Interviewer: The target is a SLAP domain-containing protein from Bacillaceae, possibly just one domain of it, and the starting design is a 90-residue minibinder.

Target: MVQTLMLHPAWEKTIDPNDLSQIQQLLQQEPDQRFIPYRKAFNHRDDLLVTVIVQNRSEHPEEWEERPLAYVEKGQTIAEKNFSIHTLPPFTSMPWTFIFEKGLLNGQSELRGLLIENI

Starting binder: SLEFKYGDYTVIVDAEEYEGNILLFIDAIKGDKVHKLVAEFALTDEGKLVELEWPGPEYAGVNLPKEVQEVIDLVEEKYNEILEAWKAAN

Computed backbone of the complex, before any changes:
Amino acid sequence: MVQTLMLHPAWEKTIDPNDLSQIQQLLQQEPDQRFIPYRKAFNHRDDLLVTVIVQNRSEHPEEWEERPLAYVEKGQTIAEKNFSIHTLPPFTSMPWTFIFEKGLLNGQSELRGLLIENI
Amino acid sequence: SLEFKYGDYTVIVDAEEYEGNILLFIDAIKGDKVHKLVAEFALTDEGKLVELEWPGPEYAGVNLPKEVQEVIDLVEEKYNEILEAWKAAN
């Protein structure tokens, strides 16, 4: 199914056109990942910032309340945290940055990893 | 809008509601450079802070100037005062 790109107002009003074009190109490939990796960074407090494109590929609105996510590099869980984000409408993809505070990190992030939802 | 100086930056703040939350749109301006940040506050019905987030791509970027990082810290510490000052200015 064709996904609709949804931008939270913070992204819509501030996103660099090159990033927007890149995200649109990624979505044209119709990836089936729940979290499409996009960027990893650290802020000035050494919190881990994981940017993904979150996808609801179902026909039902997806409510996001306290969902447990983990950031994993080569089978090692680097960080875990529960997150709430805005409800995703059906067939909708949205870029989002998940922030893991420094105190939650179990080891050093050295590679590109994957965001997954824990049970 | 609310405007104030922080170091070499002119900081401009506007607030709006989004899906029951409050968004603060923050421009940190130095010469021709503009850093556009957004803070999002989830509040209870009584106005108590539940969660503070920084949605948007610039917060997720690397190499923010030190004074811009300090503006981020200021907002996290003083969001109530900033919001009240914004209300007074509008």

Where do they meet?

Designer: The site spans the target's helical stretch from Pro9 to Thr14, loop residues such as His8, His44, Arg45 and His86, and neighbouring strands. Every structure and binding effect here is computed, not measured.

Interviewer: The first trial is E16D. The binder's Glu16, on its second strand, forms a salt bridge with the target's Lys13. Would you expect this to destabilise the complex?

Designer: No, predicted stability stays about the same, so the starting design remains the baseline. The shorter aspartate makes no steady contact, suggesting the bridge contributes little.

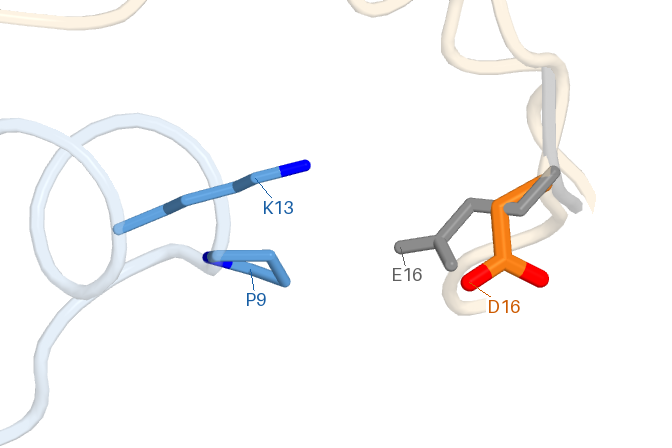
E16D near the target's Pro9 and Lys13, with the old side chain gray, the new one orange and target residues blue. These views use one predicted model apiece and draw its polar contacts as dashes; the text follows the consensus of the predictions, so the two can differ.

Interviewer: The binder's loop residue Pro57 rests against the target's Trp11, Thr14 and Ile15. What would P57E do to binding strength?

Designer: Probably weaken it. No reliable pose emerges, but a charge may suit this largely nonpolar patch poorly.

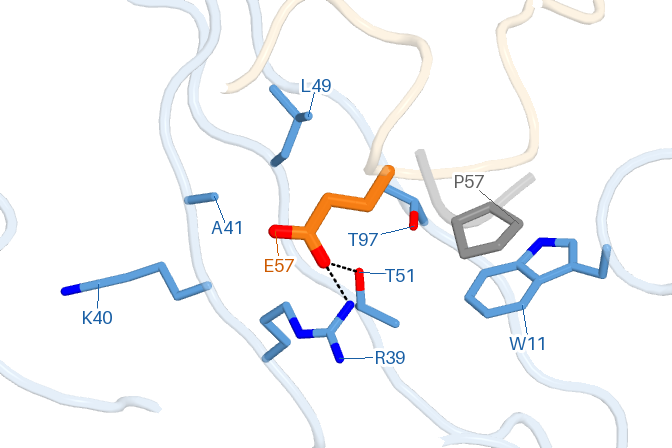
P57E with the target's Trp11, Arg39 and Thr97.

Interviewer: Leu23, on the binder's third strand, lies against the target's His8 and Pro9. Tighter or looser after L23Y?

Designer: Looser, by prediction. The binder's placement becomes uncertain; perhaps tyrosine is too bulky here.

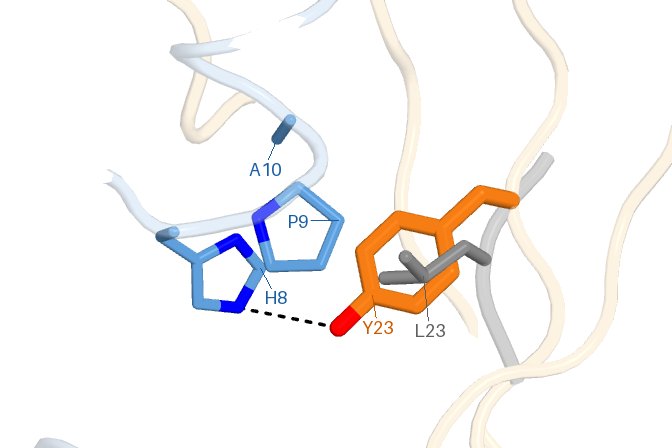
L23Y with the target's His8, Pro9 and Ala10.

Interviewer: The binder's loop residue Glu53 grazes the target's Ser84 and Trp96. Which way does E53Y shift affinity?

Designer: Neither way, in the prediction, so it is not kept. The tyrosine hydrogen-bonds to the target's His86 and leans on Trp96, but extra contacts need not bring a benefit.

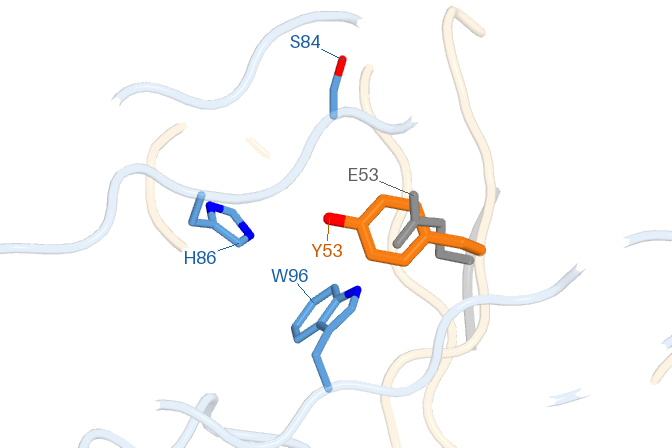
E53Y with the target's Ser84, His86 and Trp96.

Interviewer: Neither Glu58 nor Gly61, in the same binder loop, steadily contacts the target. Is E58A with G61Y affinity-enhancing, reducing or neutral?

Designer: Strongly enhancing, as modelled, and this becomes the baseline. Ala58 settles against the target's Leu49, while Tyr61 brushes Asn43, His44 and Leu49. The binder's Tyr59 trades hydrogen bonds with the target's Asn43 and Arg45 for packing on Ile15 and a bond to Asp16's backbone. The binder's Lys36 leaves the target's Thr14. The loop may seat better with less charge and flexibility, but neither replacement can be credited alone.

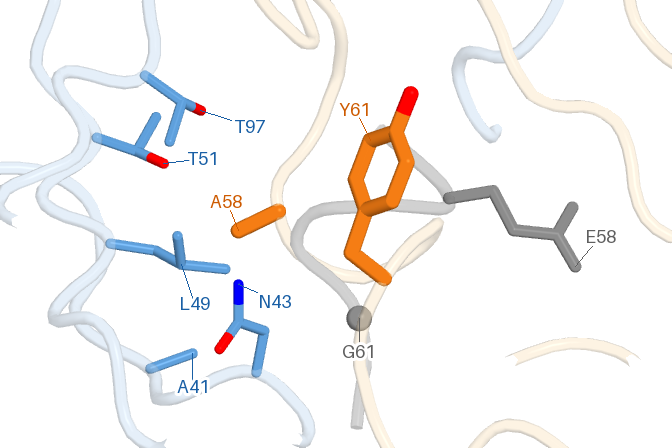
E58A and G61Y with the target's Ala41, Asn43 and Leu49, the old binder laid onto the new pose.

Interviewer: Would L23P, at the binder leucine touching the target's His8 and Pro9, destabilise the complex?

Designer: Yes, severely, according to the prediction. Proline makes no steady contact and, lacking a backbone NH, probably disrupts the strand. The binder's Glu51 also approaches the target's like-charged Glu66.

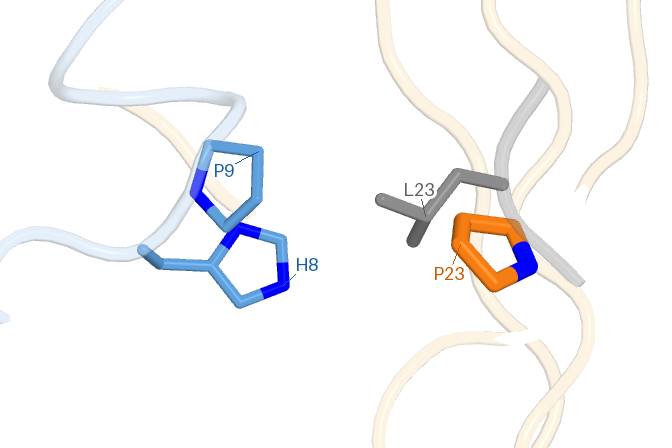
L23P with the target's His8 and Pro9.

Interviewer: The binder's Tyr59 now lies on the target's Ile15 and Asp16, bonding to the latter's backbone. What would Y59I do to binding?

Designer: Probably weaken it. Isoleucine sits against the target's Arg39 and Thr51 instead, and the binder's Ile72 loses the target's His44. Tyrosine's reach and hydroxyl seem useful for anchoring the loop.

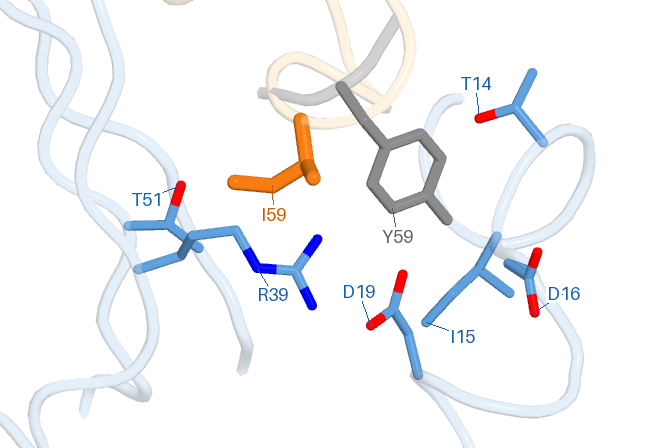
Y59I with the target's Ile15, Asp16, Arg39 and Thr51.

Interviewer: The binder's loop residue Val62 skims the target's Ala41, Phe42 and Leu49. Tighter or looser with V62T?

Designer: Neither, as computed, so valine stays. The similarly shaped threonine makes the same light contacts, which presumably leaves its hydroxyl little to change.

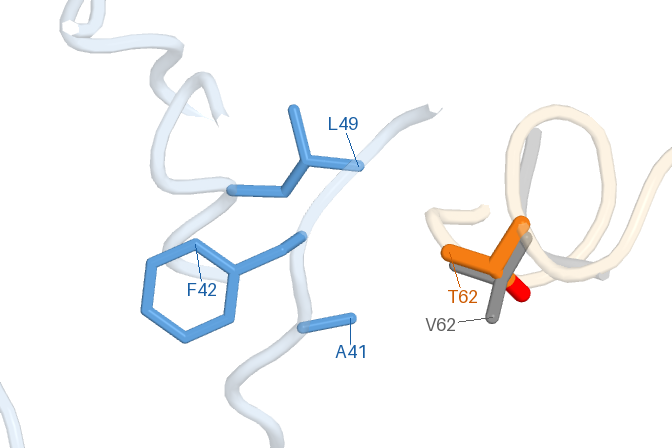
V62T with the target's Ala41, Phe42 and Leu49.

Interviewer: In this baseline, the binder's Pro57 contacts the target's Trp11 and Thr14. Which way does P57L move affinity?

Designer: Downward, in the prediction. Leucine reaches the target's Trp11 and Ile15, but the binder's Tyr59 loses its Ile15 packing and Asp16 backbone bond. Being nonpolar is apparently not enough; proline may shape the loop.

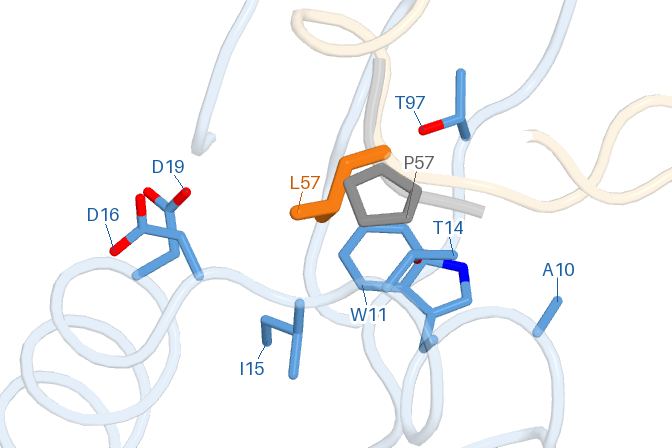
P57L with the target's Trp11, Thr14, Ile15 and Asp16.

Interviewer: Val38, on the binder's fourth strand, sits against the target's Ala10, while the binder's Val62 lightly meets the target around Ala41. How would you categorise V38L with V62S?

Designer: Sharply affinity-reducing, by prediction, with no dependable pose. Leucine might crowd the target's Ala10, or serine might loosen the loop; this trial cannot separate them.

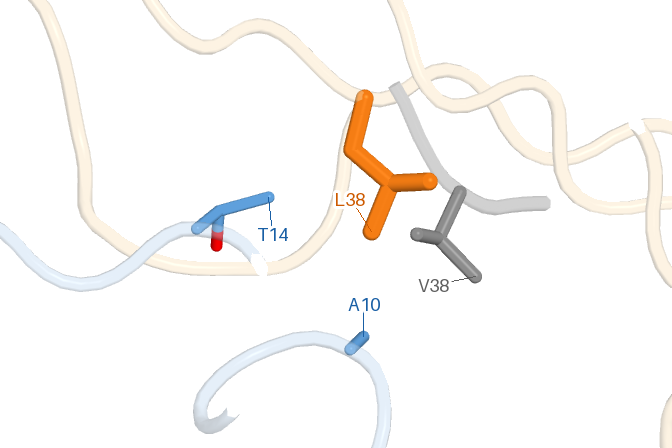
V38L with the target's Ala10 and Thr14.

Interviewer: The binder's loop residue Pro55 packs against the target's His8, Ala10 and Trp96. Would P55Y destabilise the complex?

Designer: Yes, it likely would. Tyrosine touches the same residues, but the binder's Asp73 loses a hydrogen bond to the target's His44. The large ring may nudge the binder out of position.

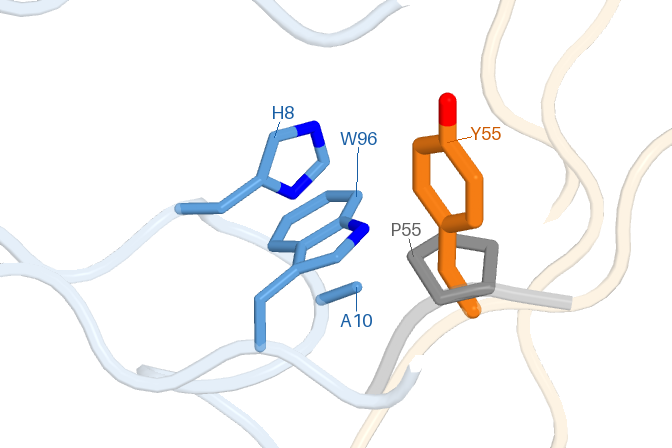
P55Y with the target's His8, Ala10 and Trp96.

Interviewer: Take the binder's Pro57, on the target's Trp11 and Thr14, and its Val62, beside the target's Ala41. What would P57E with V62F do to binding?

Designer: Probably weaken it greatly. Glu57 touches the target's Trp11 and forms a salt bridge with Arg39, but sits near the negative Asp19. Phe62 meets the target's Ala41, and Ala58 loses the target's Leu49. P57E alone is unfavourable in the starting design, so it plausibly contributes, while phenylalanine's share is unknown.

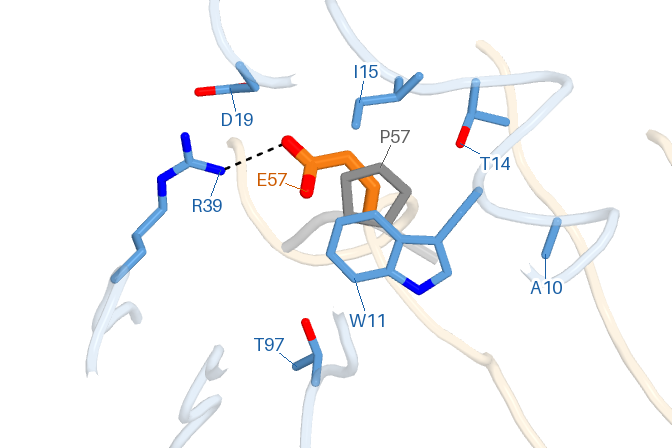
P57E with the target's Trp11, Asp19 and Arg39.

Interviewer: On the binder's strands, Phe25 lies against the target's Lys13, and Glu40 hydrogen-bonds to the target's His8 and His86. Tighter or looser after F25L with E40W?

Designer: Much looser, as modelled. Leu25 still reaches Lys13, but Trp40 swaps the hydrogen bonds for packing on the target's His8 and Pro9, and the binder's Leu23 loses His8. Those lost bonds are a plausible cause, though neither replacement is tested alone.

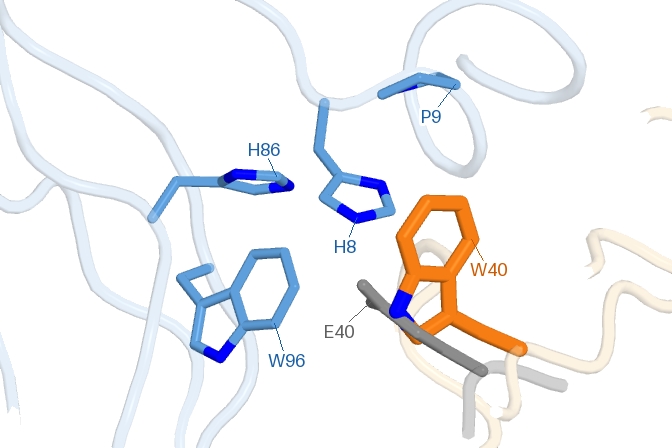
E40W with the target's His8, Pro9 and His86.

Interviewer: Which way does affinity go with P55A, at the binder proline facing the target's His8, Ala10 and Trp96?

Designer: Upward, by prediction, making this the baseline. Alanine only grazes His8 and Ala10, and the binder's Tyr59 loses the target's Ile15, so contacts don't explain the gain. Given the tyrosine result, a small side chain may simply fit better.

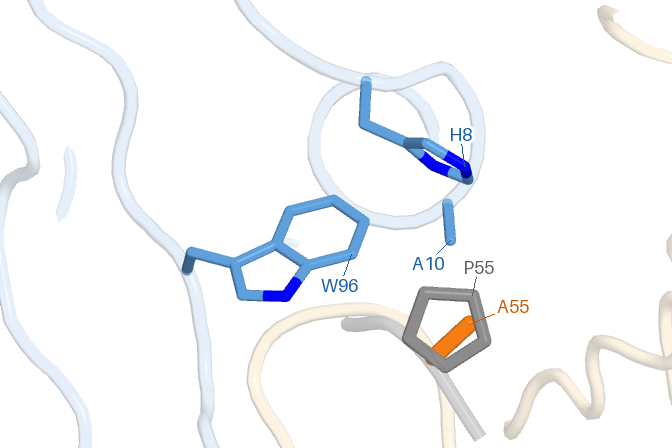
P55A with the target's His8, Ala10 and Trp96.

Interviewer: The binder's Pro57 now touches the target's Trp11, Thr14 and Ile15. Is P57I enhancing, reducing or neutral?

Designer: It is predicted to reduce affinity, although isoleucine keeps those contacts. With glutamate and leucine also faring worse, I infer that proline's compact ring and backbone restraint matter.

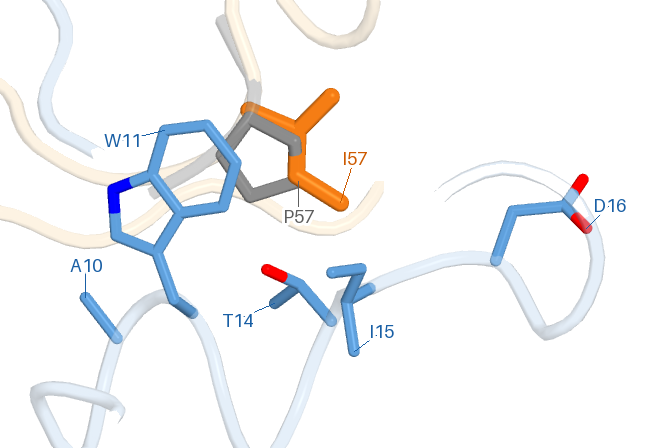
P57I with the target's Trp11, Thr14 and Ile15.

Interviewer: The binder's loop residue Gly56 makes a backbone hydrogen bond to the target's Thr97. Would G56A destabilise the complex?

Designer: No, stability likely stays similar, and glycine is retained. Ala56 brushes the target's Ala10, Trp11 and Thr14 without the Thr97 bond. The binder's Ala55 gains a backbone bond to Trp11, while its Pro57 loses Thr14. These changes may cancel.

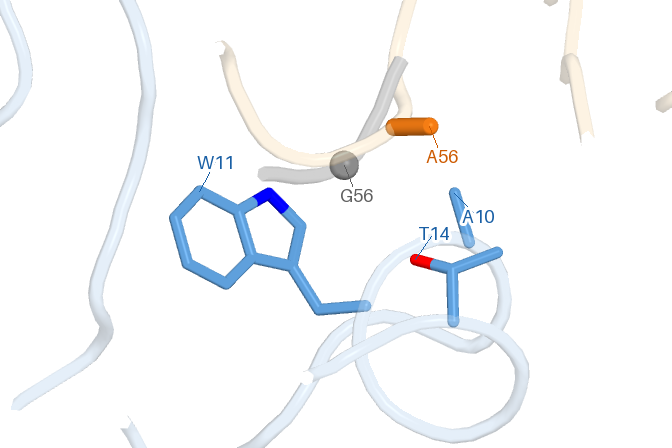
G56A with the target's Ala10, Trp11 and Thr14.

Interviewer: The binder's loop residue Glu19 touches and hydrogen-bonds to the target's His86. What would E19K do to binding?

Designer: Probably strengthen it, and it joins the baseline. Lysine keeps the packing without the hydrogen bond, and the binder's Tyr59 gains a bond to the backbone of the target's Thr14. Trimming the acidic binder's negative charge might help, but the local contacts offer no clear explanation.

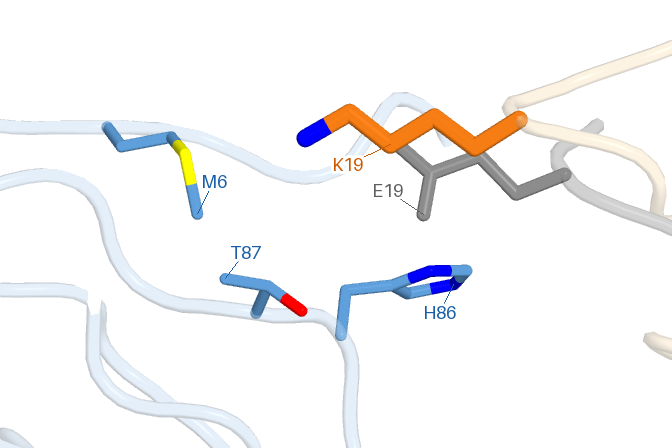
E19K with the target's Met6, His86 and Thr87.

Interviewer: On this baseline, the binder's Val62 still skims the target's Ala41, Phe42 and Leu49. Tighter or looser with V62T?

Designer: Again neither, as computed, so valine stays. Threonine keeps those light contacts, and the binder's Pro57 picks up the target's Ile15. The position seems to tolerate either residue.

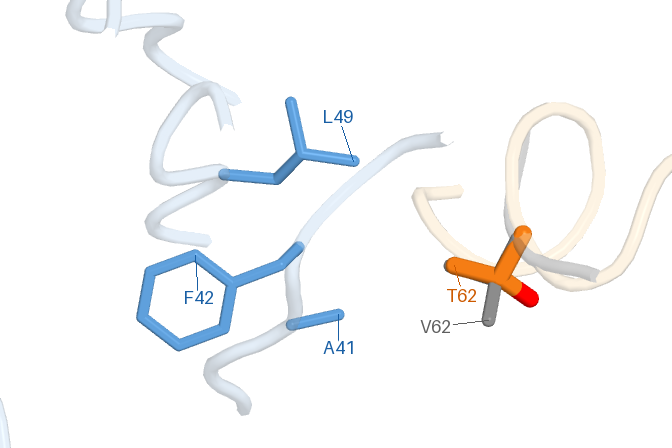
V62T beside the target's Ala41, Phe42 and Leu49.

Interviewer: Which design comes out best overall?

Designer: The one carrying E19K, P55A, E58A and G61Y. It is predicted to bind far better than the start, with a confidently modelled interface.

Final binder: SLEFKYGDYTVIVDAEEYKGNILLFIDAIKGDKVHKLVAEFALTDEGKLVELEWAGPAYAYVNLPKEVQEVIDLVEEKYNEILEAWKAAN

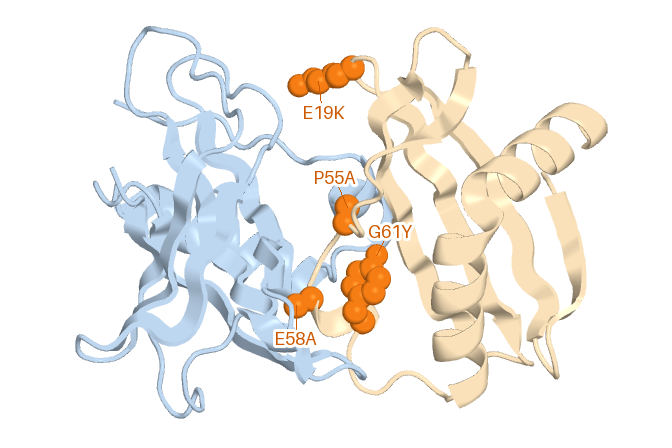
The whole final complex, with the target pale blue, the binder pale orange and side chains that differ from the start as orange spheres.

Interviewer: What does this target want from a binder?

Designer: The predictions favour a binder face with Tyr18, Leu23, Phe25 and Val38 covering the target's His8 to Lys13, Glu40 hydrogen-bonding to the target's His8 and His86, and lysine rather than glutamate at binder position 19.

In the binder's loop, they favour a small residue at 55, proline at 57 against the target's Trp11, tyrosine at 59 bonding to the target's backbone, and Ala58 paired with Tyr61 near the target's Leu49. On the binder's helix, Gln69 and Ile72 meet the target's His44, while Asp73 and Glu76 pair with the target's Arg45, though none of these is varied.

They disfavour tyrosine or proline at binder position 23, a bulky ring at 55, isoleucine at 59, and every replacement tried at 57.